The chemical problem here is how to cover exposed greasy side chains while satisfying the charges and backbone polar groups scattered among them. The target is a polymerase beta nucleotidyltransferase domain-containing protein from Prevotellaceae, possibly just one domain of it, and the binder is a nanobody. Every statement about structure or binding below comes from computation, not experiment.

Target sequence: MAEFGIEDEYMEELLDILRQLPEIEQAVVYGSRARGDYHRTSDIDLLLYGEKLTDEVVSTLRTKLYYSRIPYLFDLNIFDNLTNPTFINNVKRDGKVLYSR

Starting nanobody: QVQLVESGGGLVQSGDSLRLSCTASGRISRAFDMGWYRQAPGKRRELVADIFLNGVTNYADSVKGRFTISRDNTKDTVYLQMNSLKPEDTAVYYCNALALSDMTNYWGKGTQVTVSS

This is the structural model for those sequences.
């Protein structure tokens, strides 16, 4: 099985989409895909970081992913919007870098 | 390479205050999280407090109300203000930083805090 359970061709498309949005400096996978205990239909949980990253950029990313060939749903969060310490600690424990600009 | 340099430890009396500081140097562009752990002889290392890049803090129950963590957004530096120190606070205090660039934990060498009665 490919990295995070994402087939190489879909990973390449994901990385190409992320590169199109320079405000996204880094994407971190968390949750079951980062731990390796995902189900075949599990969402891909991404935490996004960038000093200029906005909700509008994330909305653009969501649209690009929707029209892509990638057959998975994405749960997208912005690092600076996190407020729940338990969630932050889970990312701290399990998170893995998927993409750095 | 990343290095964490702690300062501020020492020997104090019960009820005193100390301020610890820790600076990340090297190629850590930003720390996702910085914080302090402590380890007393014969005990497991435990979280004392941490602070995330966005300012969210977390404290061990045993230090709430007495310790305050803060960070300098411009220097990758974290501080721990320790008030009303008790003998049970005696431990080696370790700085920790989780580097955003690689999601890898880095540790300082530790600084001794000793609180006598």
């Amino acid at each position: 099985m490919a990295e995070f359970g994402i087939e190489d061709e879909y990973m390449e498309e994901l990385l190409d989409i992320l590169r199109q949005l320079p405000e996204i400096e880094q994407a971190v996978v968390y949750g079951s895909r980062a731990r390796g205990d995902y189900h075949r239909t599990s969402d891909i949980d991404l935490l996004l970081y960038g000093e200029k990253l906005t909700d509008e950029v994330v909305s653009t990313l969501r649209t690009k992913l929707y029209y892509s060939r990638i057959p998975y749903l994405f749960d997208l969060n912005i690092f600076d919007n996190l407020t729940n310490p338990t969630f932050i600690n889970n990312v701290k424990r399990d998170g893995k870098v998927l993409y750095s600009r | 390479q990343v290095q964490l340099v702690e300062s501020g430890g020492g020997l104090v009396q019960s009820g005193d205050s100390l301020r610890l500081s820790c600076t990340a140097s090297g190629r850590i562009s930003r720390a996702f999280d910085m914080g302090w752990y402590r380890q007393a002889p014969g005990k497991r290392r435990e979280l004392v407090a941490d602070i995330f890049l966005n300012g969210v803090t977390n404290y061990a129950d045993s230090v709430k109300g007495r310790f305050t963590i803060s960070r300098d957004n411009t220097k990758d530096t974290v501080y721990l203000q320790m008030n009303s120190l008790k003998p049970e606070d005696t431990a080696v205090y370790y700085c920790n930083a989780l580097a955003l660039s690689d999601m890898t934990n880095y540790w300082g060498k530790g600084t001794q805090v000793t609180v006598s009665s």

Numbering runs sequentially along each chain, not by an antibody scheme. Each step mutates the nanobody and is compared with the parent, meaning the best design so far.

Step 1 is N105D in CDR3, a predicted affinity-enhancing change. Neither the amide nor the acid holds a steady contact with the target, so any effect is probably indirect. Elsewhere, binder N54 gains packing and a backbone hydrogen bond with target F79, and binder V56 settles against target P85. N105D is carried forward.

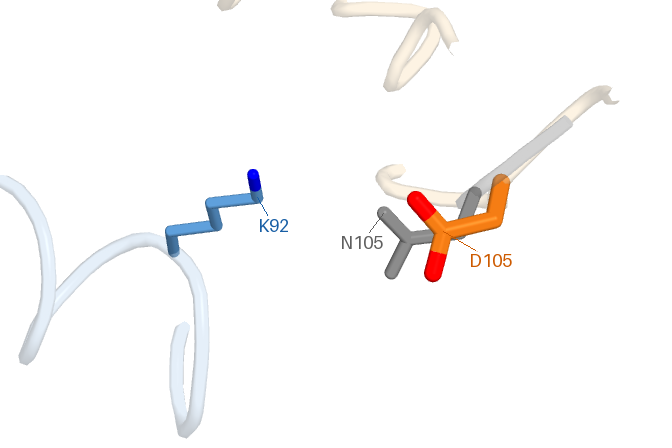
N105D near target K92, with the old side chain in gray, the new one in orange and target residues in blue. Throughout, dashed lines are the polar contacts of just the one model drawn; the text follows the consensus of the predictions, so the two can differ.

Step 2, F52Y in CDR2, is predicted to harm binding. The phenylalanine lies against target I88 and N89. With the added hydroxyl, the complex cannot be modelled reliably, so there are no new contacts to explain the loss. The parent stays.

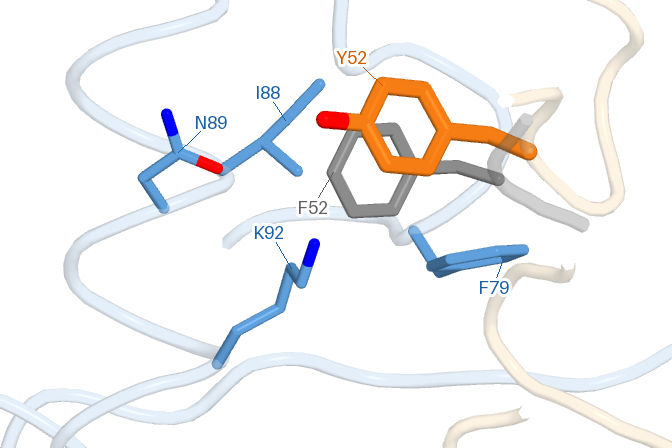
F52Y with target F79, I88, N89 and K92.

Step 3 is R30K/D33S in CDR1, and honestly, it looks like an improvement in predicted binding. R30 pairs with target E25 and E51 and leans on Y49, while lysine keeps only the E51 salt bridge. S33 still rests against target K92 but gives up the aspartate's salt bridge. Meanwhile, binder F52 picks up target K92, and binder M103 reaches target V97. Fewer salt bridges need not mean a poorer design, though neither mutation can be credited alone. Both are kept.

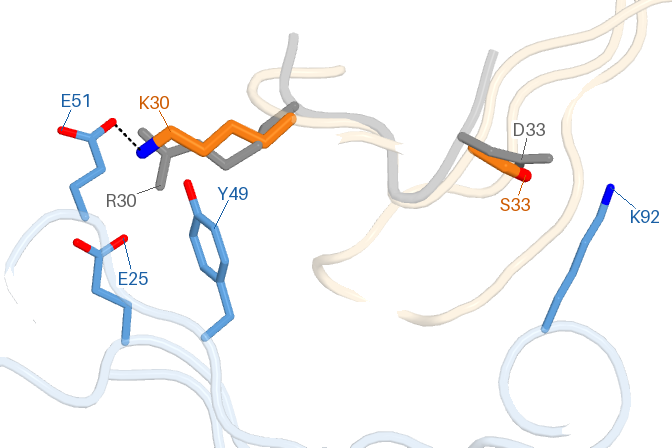
R30K/D33S with target E25, Y49, E51 and K92.

Step 4, N54L in CDR2, is by the model's reckoning a much weaker binder than the parent. The asparagine packs against target F79 and hydrogen-bonds to the backbone of F79 and L82. Leucine cannot make those bonds and lies against target D80 instead. Binder F52 and L53 also shift, losing some of their partners. The likely cost is leaving those backbone groups without their polar match.

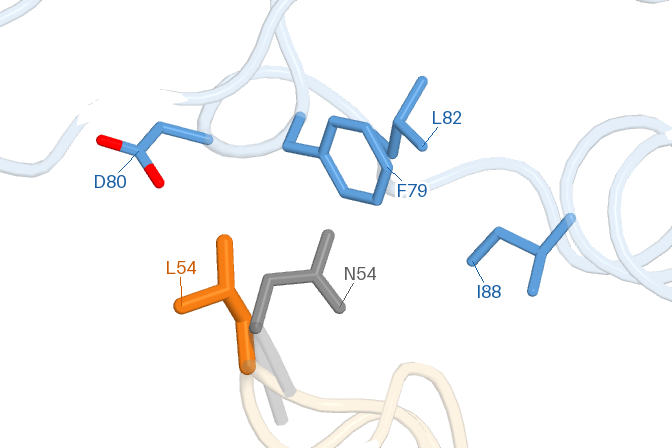
N54L with target F79, D80, L82 and I88.

Step 5, D102G in CDR3, comes out as a strongly affinity-reducing change in the prediction. The aspartate only grazes target V97, and glycine only grazes Q26 and V97. Binder S33 even gains a hydrogen bond to target K92, so the contacts don't explain the drop. Glycine may make the loop too flexible.

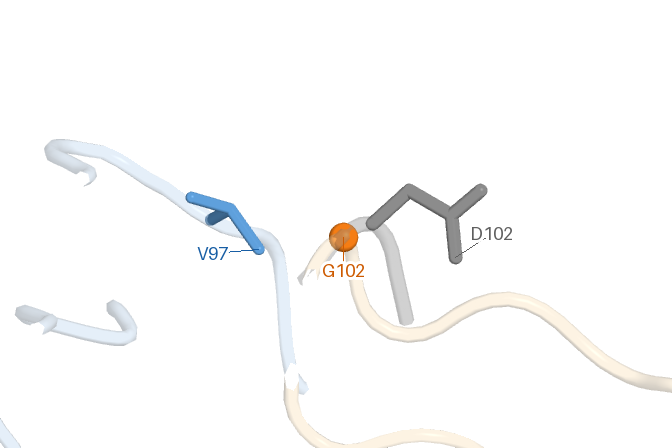
D102G with target V97.

Step 6, F32L in CDR1, is predicted to be very harmful to binding. The phenyl ring nestles among target F79, I88, V91 and K92, whereas leucine keeps only F79. Binder F52 and V56 lose packing too. Being hydrophobic is apparently not enough, since leucine lacks the ring's reach and flat face.

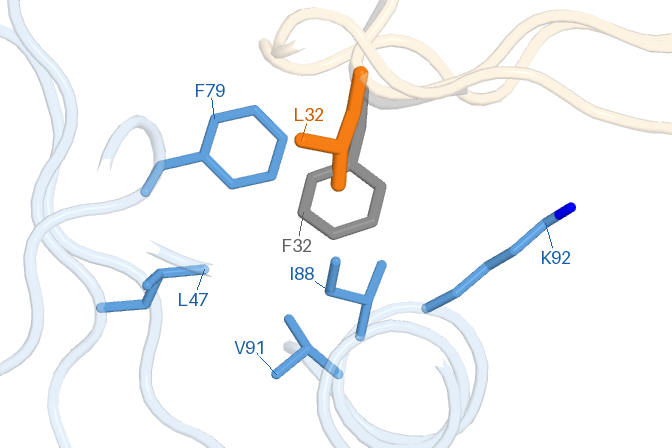
F32L with target L47, F79, I88, V91 and K92.

Step 7, N54G, looks like a step backward in modelled binding. The hydrogen bonds to the target backbone at F79 and L82 vanish, and glycine makes no steady contact in their place. Binder F52 shifts toward those residues and away from target N89 and K92. Both bulky leucine and tiny glycine fall short, which points to the amide's bonding more than its size.

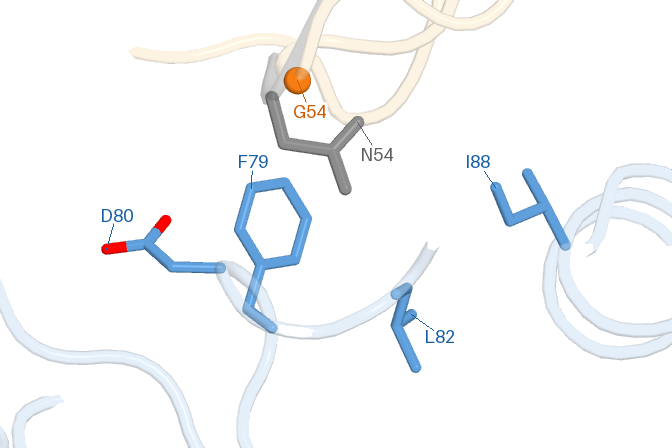
N54G with target F79, D80, L82 and I88.

Step 8, F32Y/L53V, spans CDR1 and CDR2 and is computed to bind far more weakly than the parent. Y32 keeps the phenylalanine's packing and adds a hydrogen bond to the backbone of target I88. V53 retains target F79 but loses Y49, and binder F52 and V56 shed contacts. The hydroxyl might nudge the loops out of place, but this pair cannot separate that from the shortened leucine.

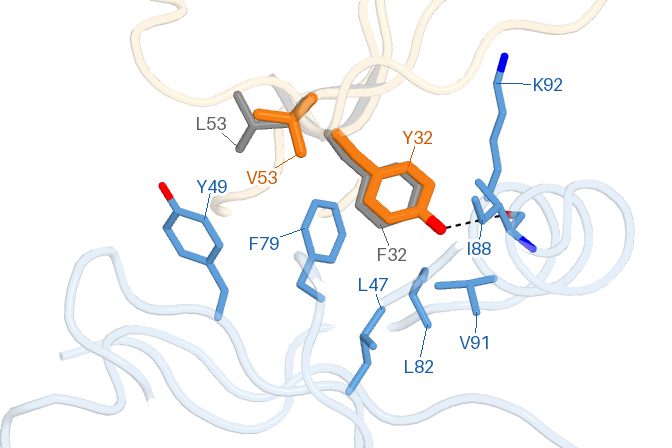
F32Y/L53V with target L47, Y49, F79, L82, I88, V91 and K92.

Step 9, L53D/L100P in CDR2 and CDR3, sharply reduces predicted affinity. In the parent, L53 covers target Y49 and F79, while L100 covers Q26 and Y49. The mutant yields no trustworthy placement on the target. A charge against aromatic rings or a proline constraining CDR3 could each be responsible.

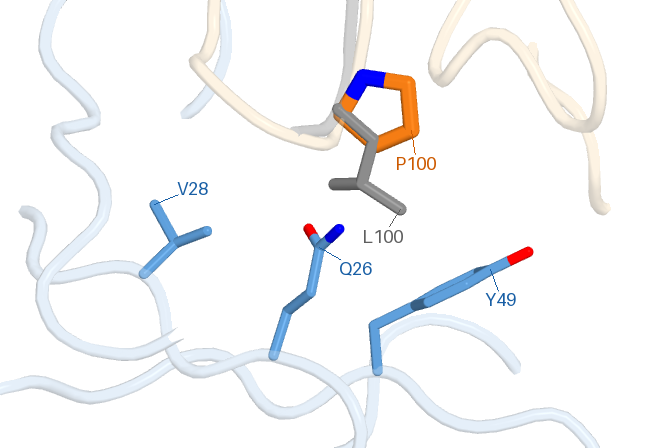
L100P with target Q26, V28 and Y49.

Step 10, M103F in CDR3, is predicted to be inconsequential for binding. Methionine lies across target V28, G95, K96 and V97. Phenylalanine keeps V28 and G95, trading the others for V91, and binder N58 loses a hydrogen bond to target N89. This patch seems to accept either hydrophobic shape, and the parent keeps its methionine.

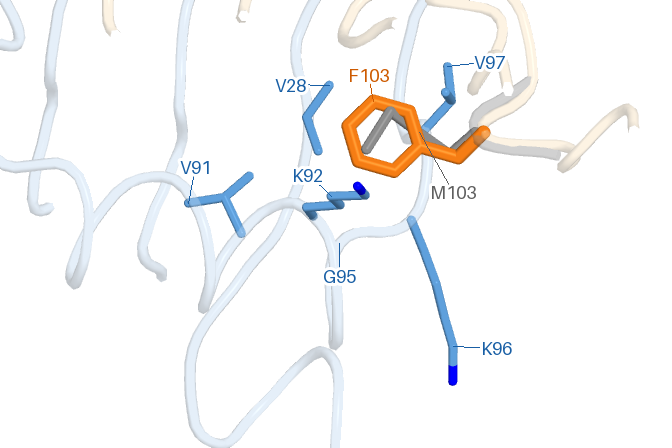
M103F with target V28, V91, K92, G95, K96 and V97.

Step 11, L98W in CDR3, honestly looks like a big step backward for predicted binding. Both side chains rest on target K92. With tryptophan, however, binder F32 loses target V91 and binder F52 loses target N89 and K92, while new contacts appear elsewhere. The indole probably crowds the lysine's surroundings and shifts the interface.

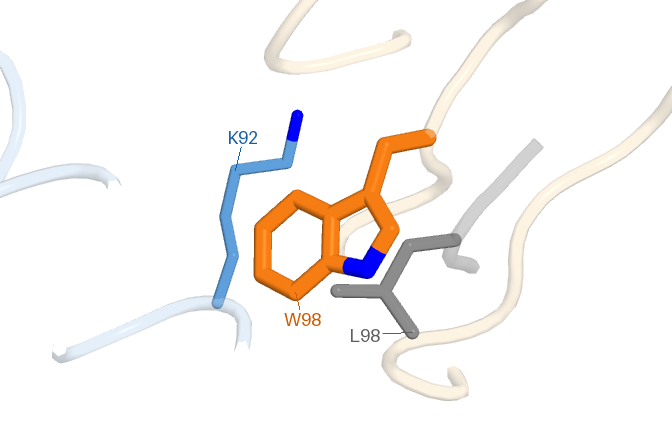
L98W with target K92.

Step 12, D102T, is a stronger binder than the parent by the model's reckoning. Threonine, like aspartate, just brushes target V97. Binder N58 exchanges its hydrogen bond to target N89 for packing on P85, and binder F52 loses target K92, none of which clearly explains the gain. Given the glycine result, a β-branched residue may help by steadying the loop. D102T joins the parent.

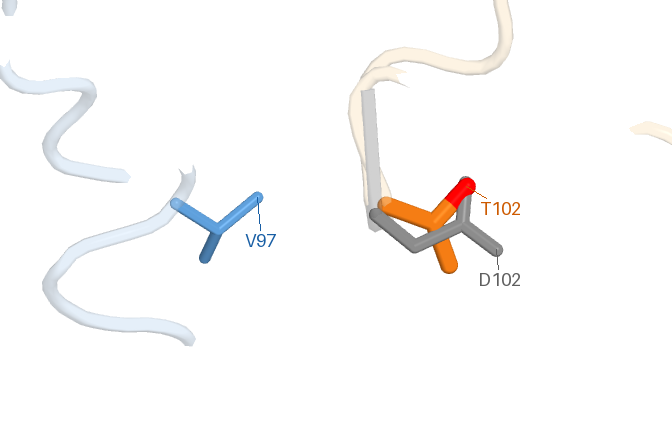
D102T with target V97.

Step 13, T57I/L98V in CDR2 and CDR3, is affinity-neutral in the prediction. Binder position 57 hardly meets target P85 with either side chain, and valine rests on target K92 as leucine does. A smaller aliphatic residue seems tolerable where tryptophan is costly, but the pair is not kept.

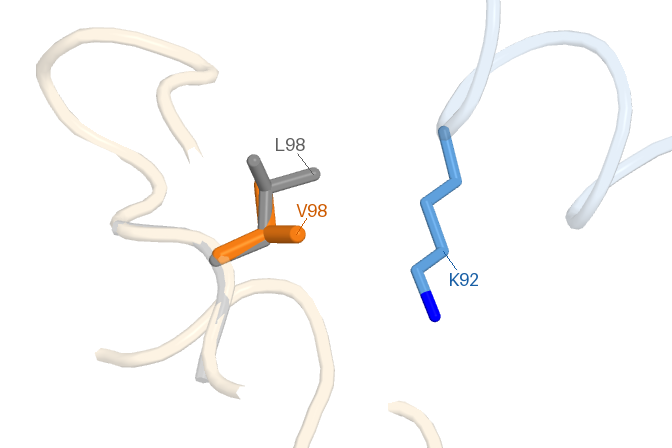
L98V with target K92.

Step 14 revisits F52Y, and it is predicted to benefit binding. Phenylalanine now packs against target P85, I88 and N89, and tyrosine keeps P85 and I88. No hydrogen bond from the hydroxyl appears, so the contacts leave the gain unexplained. Since step 2, the parent has acquired R30K/D33S/D102T, and the reversal suggests that this mutation depends on its background. It is carried forward.

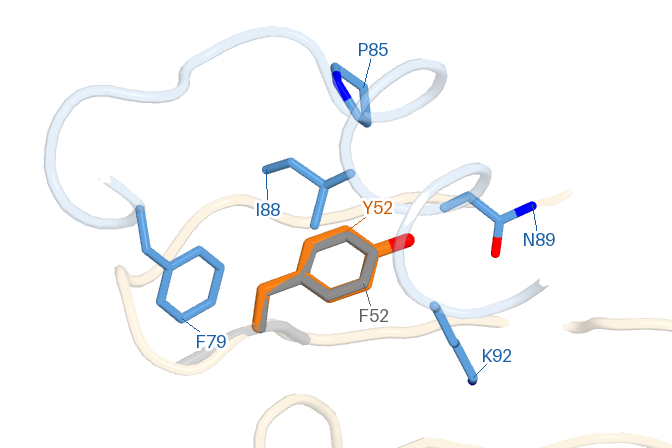
F52Y with target F79, P85, I88, N89 and K92.

Step 15, F32V, looks like a major setback for modelled binding. The ring that bridges target F79, I88, V91 and K92 is gone, and no dependable bound arrangement emerges. As with leucine, a smaller side chain presumably cannot fill this space.

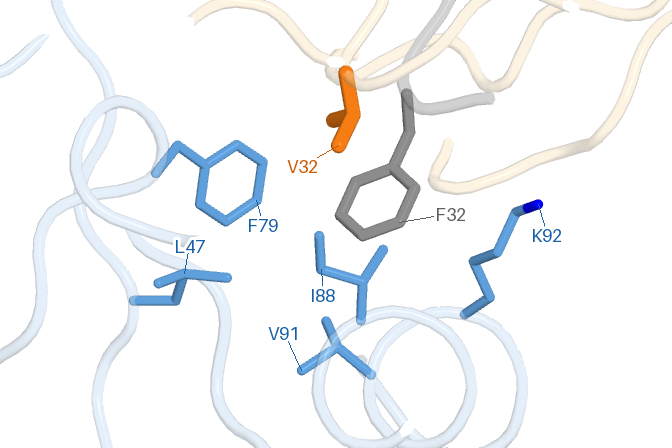
F32V with target L47, F79, I88, V91 and K92.

Step 16, L53G/L98V, is computed to bind about as well as the parent, which stays. Glycine gives up the leucine's packing on target Y49 and only skims F79. V98 keeps target K92, though binder S33 loses its hydrogen bond to that lysine. The side chain at 53 seems dispensable here, which hints, without proving it, that F32Y is the costly part of step 8.

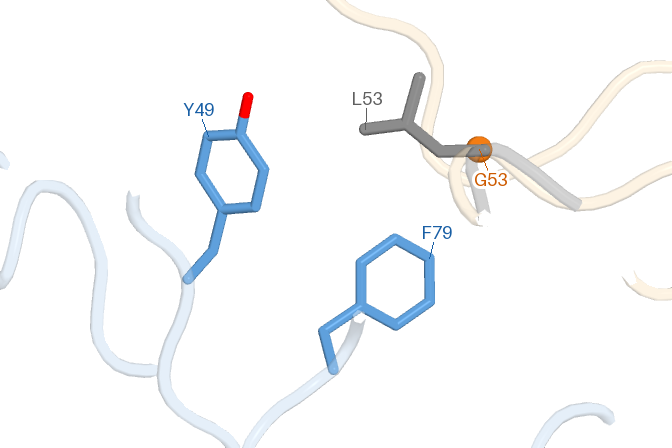
L53G with target Y49 and F79.

The best design overall carries R30K/D33S/F52Y/D102T/N105D. It is predicted to bind far better than the starting nanobody, and its interface is modelled with confidence.

Final sequence: QVQLVESGGGLVQSGDSLRLSCTASGRISKAFSMGWYRQAPGKRRELVADIYLNGVTNYADSVKGRFTISRDNTKDTVYLQMNSLKPEDTAVYYCNALALSTMTDYWGKGTQVTVSS

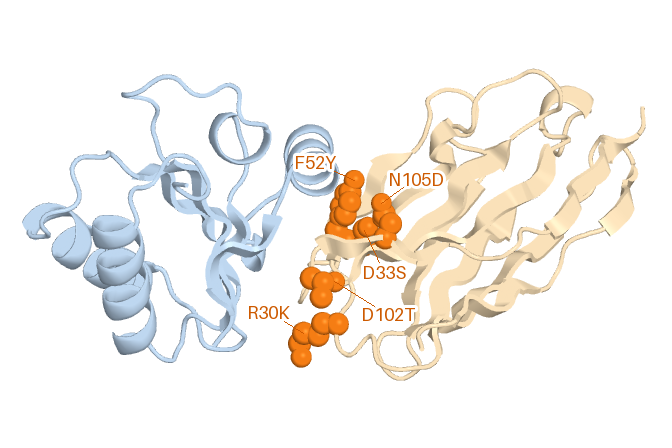
The whole final complex, with the target in pale blue, the binder in pale orange and side chains that differ from the start as orange spheres.

So what does this target want? The predictions favor phenylalanine at binder position 32, filling the space among target F79, I88, V91 and K92, and asparagine at 54, bonding to the target backbone at F79 and L82. Tyrosine at 52 suits target P85 and I88, at least in the final background. In that model, target K92 is ringed by polar partners, with a salt bridge from binder D50 and hydrogen bonds from S33, Y37 and N96, while a modest aliphatic residue at 98 rests against it. At the edges, binder K30 pairs with target E51, binder L100 covers target Q26 and Y49, and methionine or phenylalanine at 103 covers target V28 and G95. T102 and D105 are favored despite making little or no contact.

The predictions argue against shrinking F32, removing the amide at 54, tryptophan at 98 and glycine at 102. F32Y/L53V and L53D/L100P are also best avoided, although the blame within each pair is unresolved.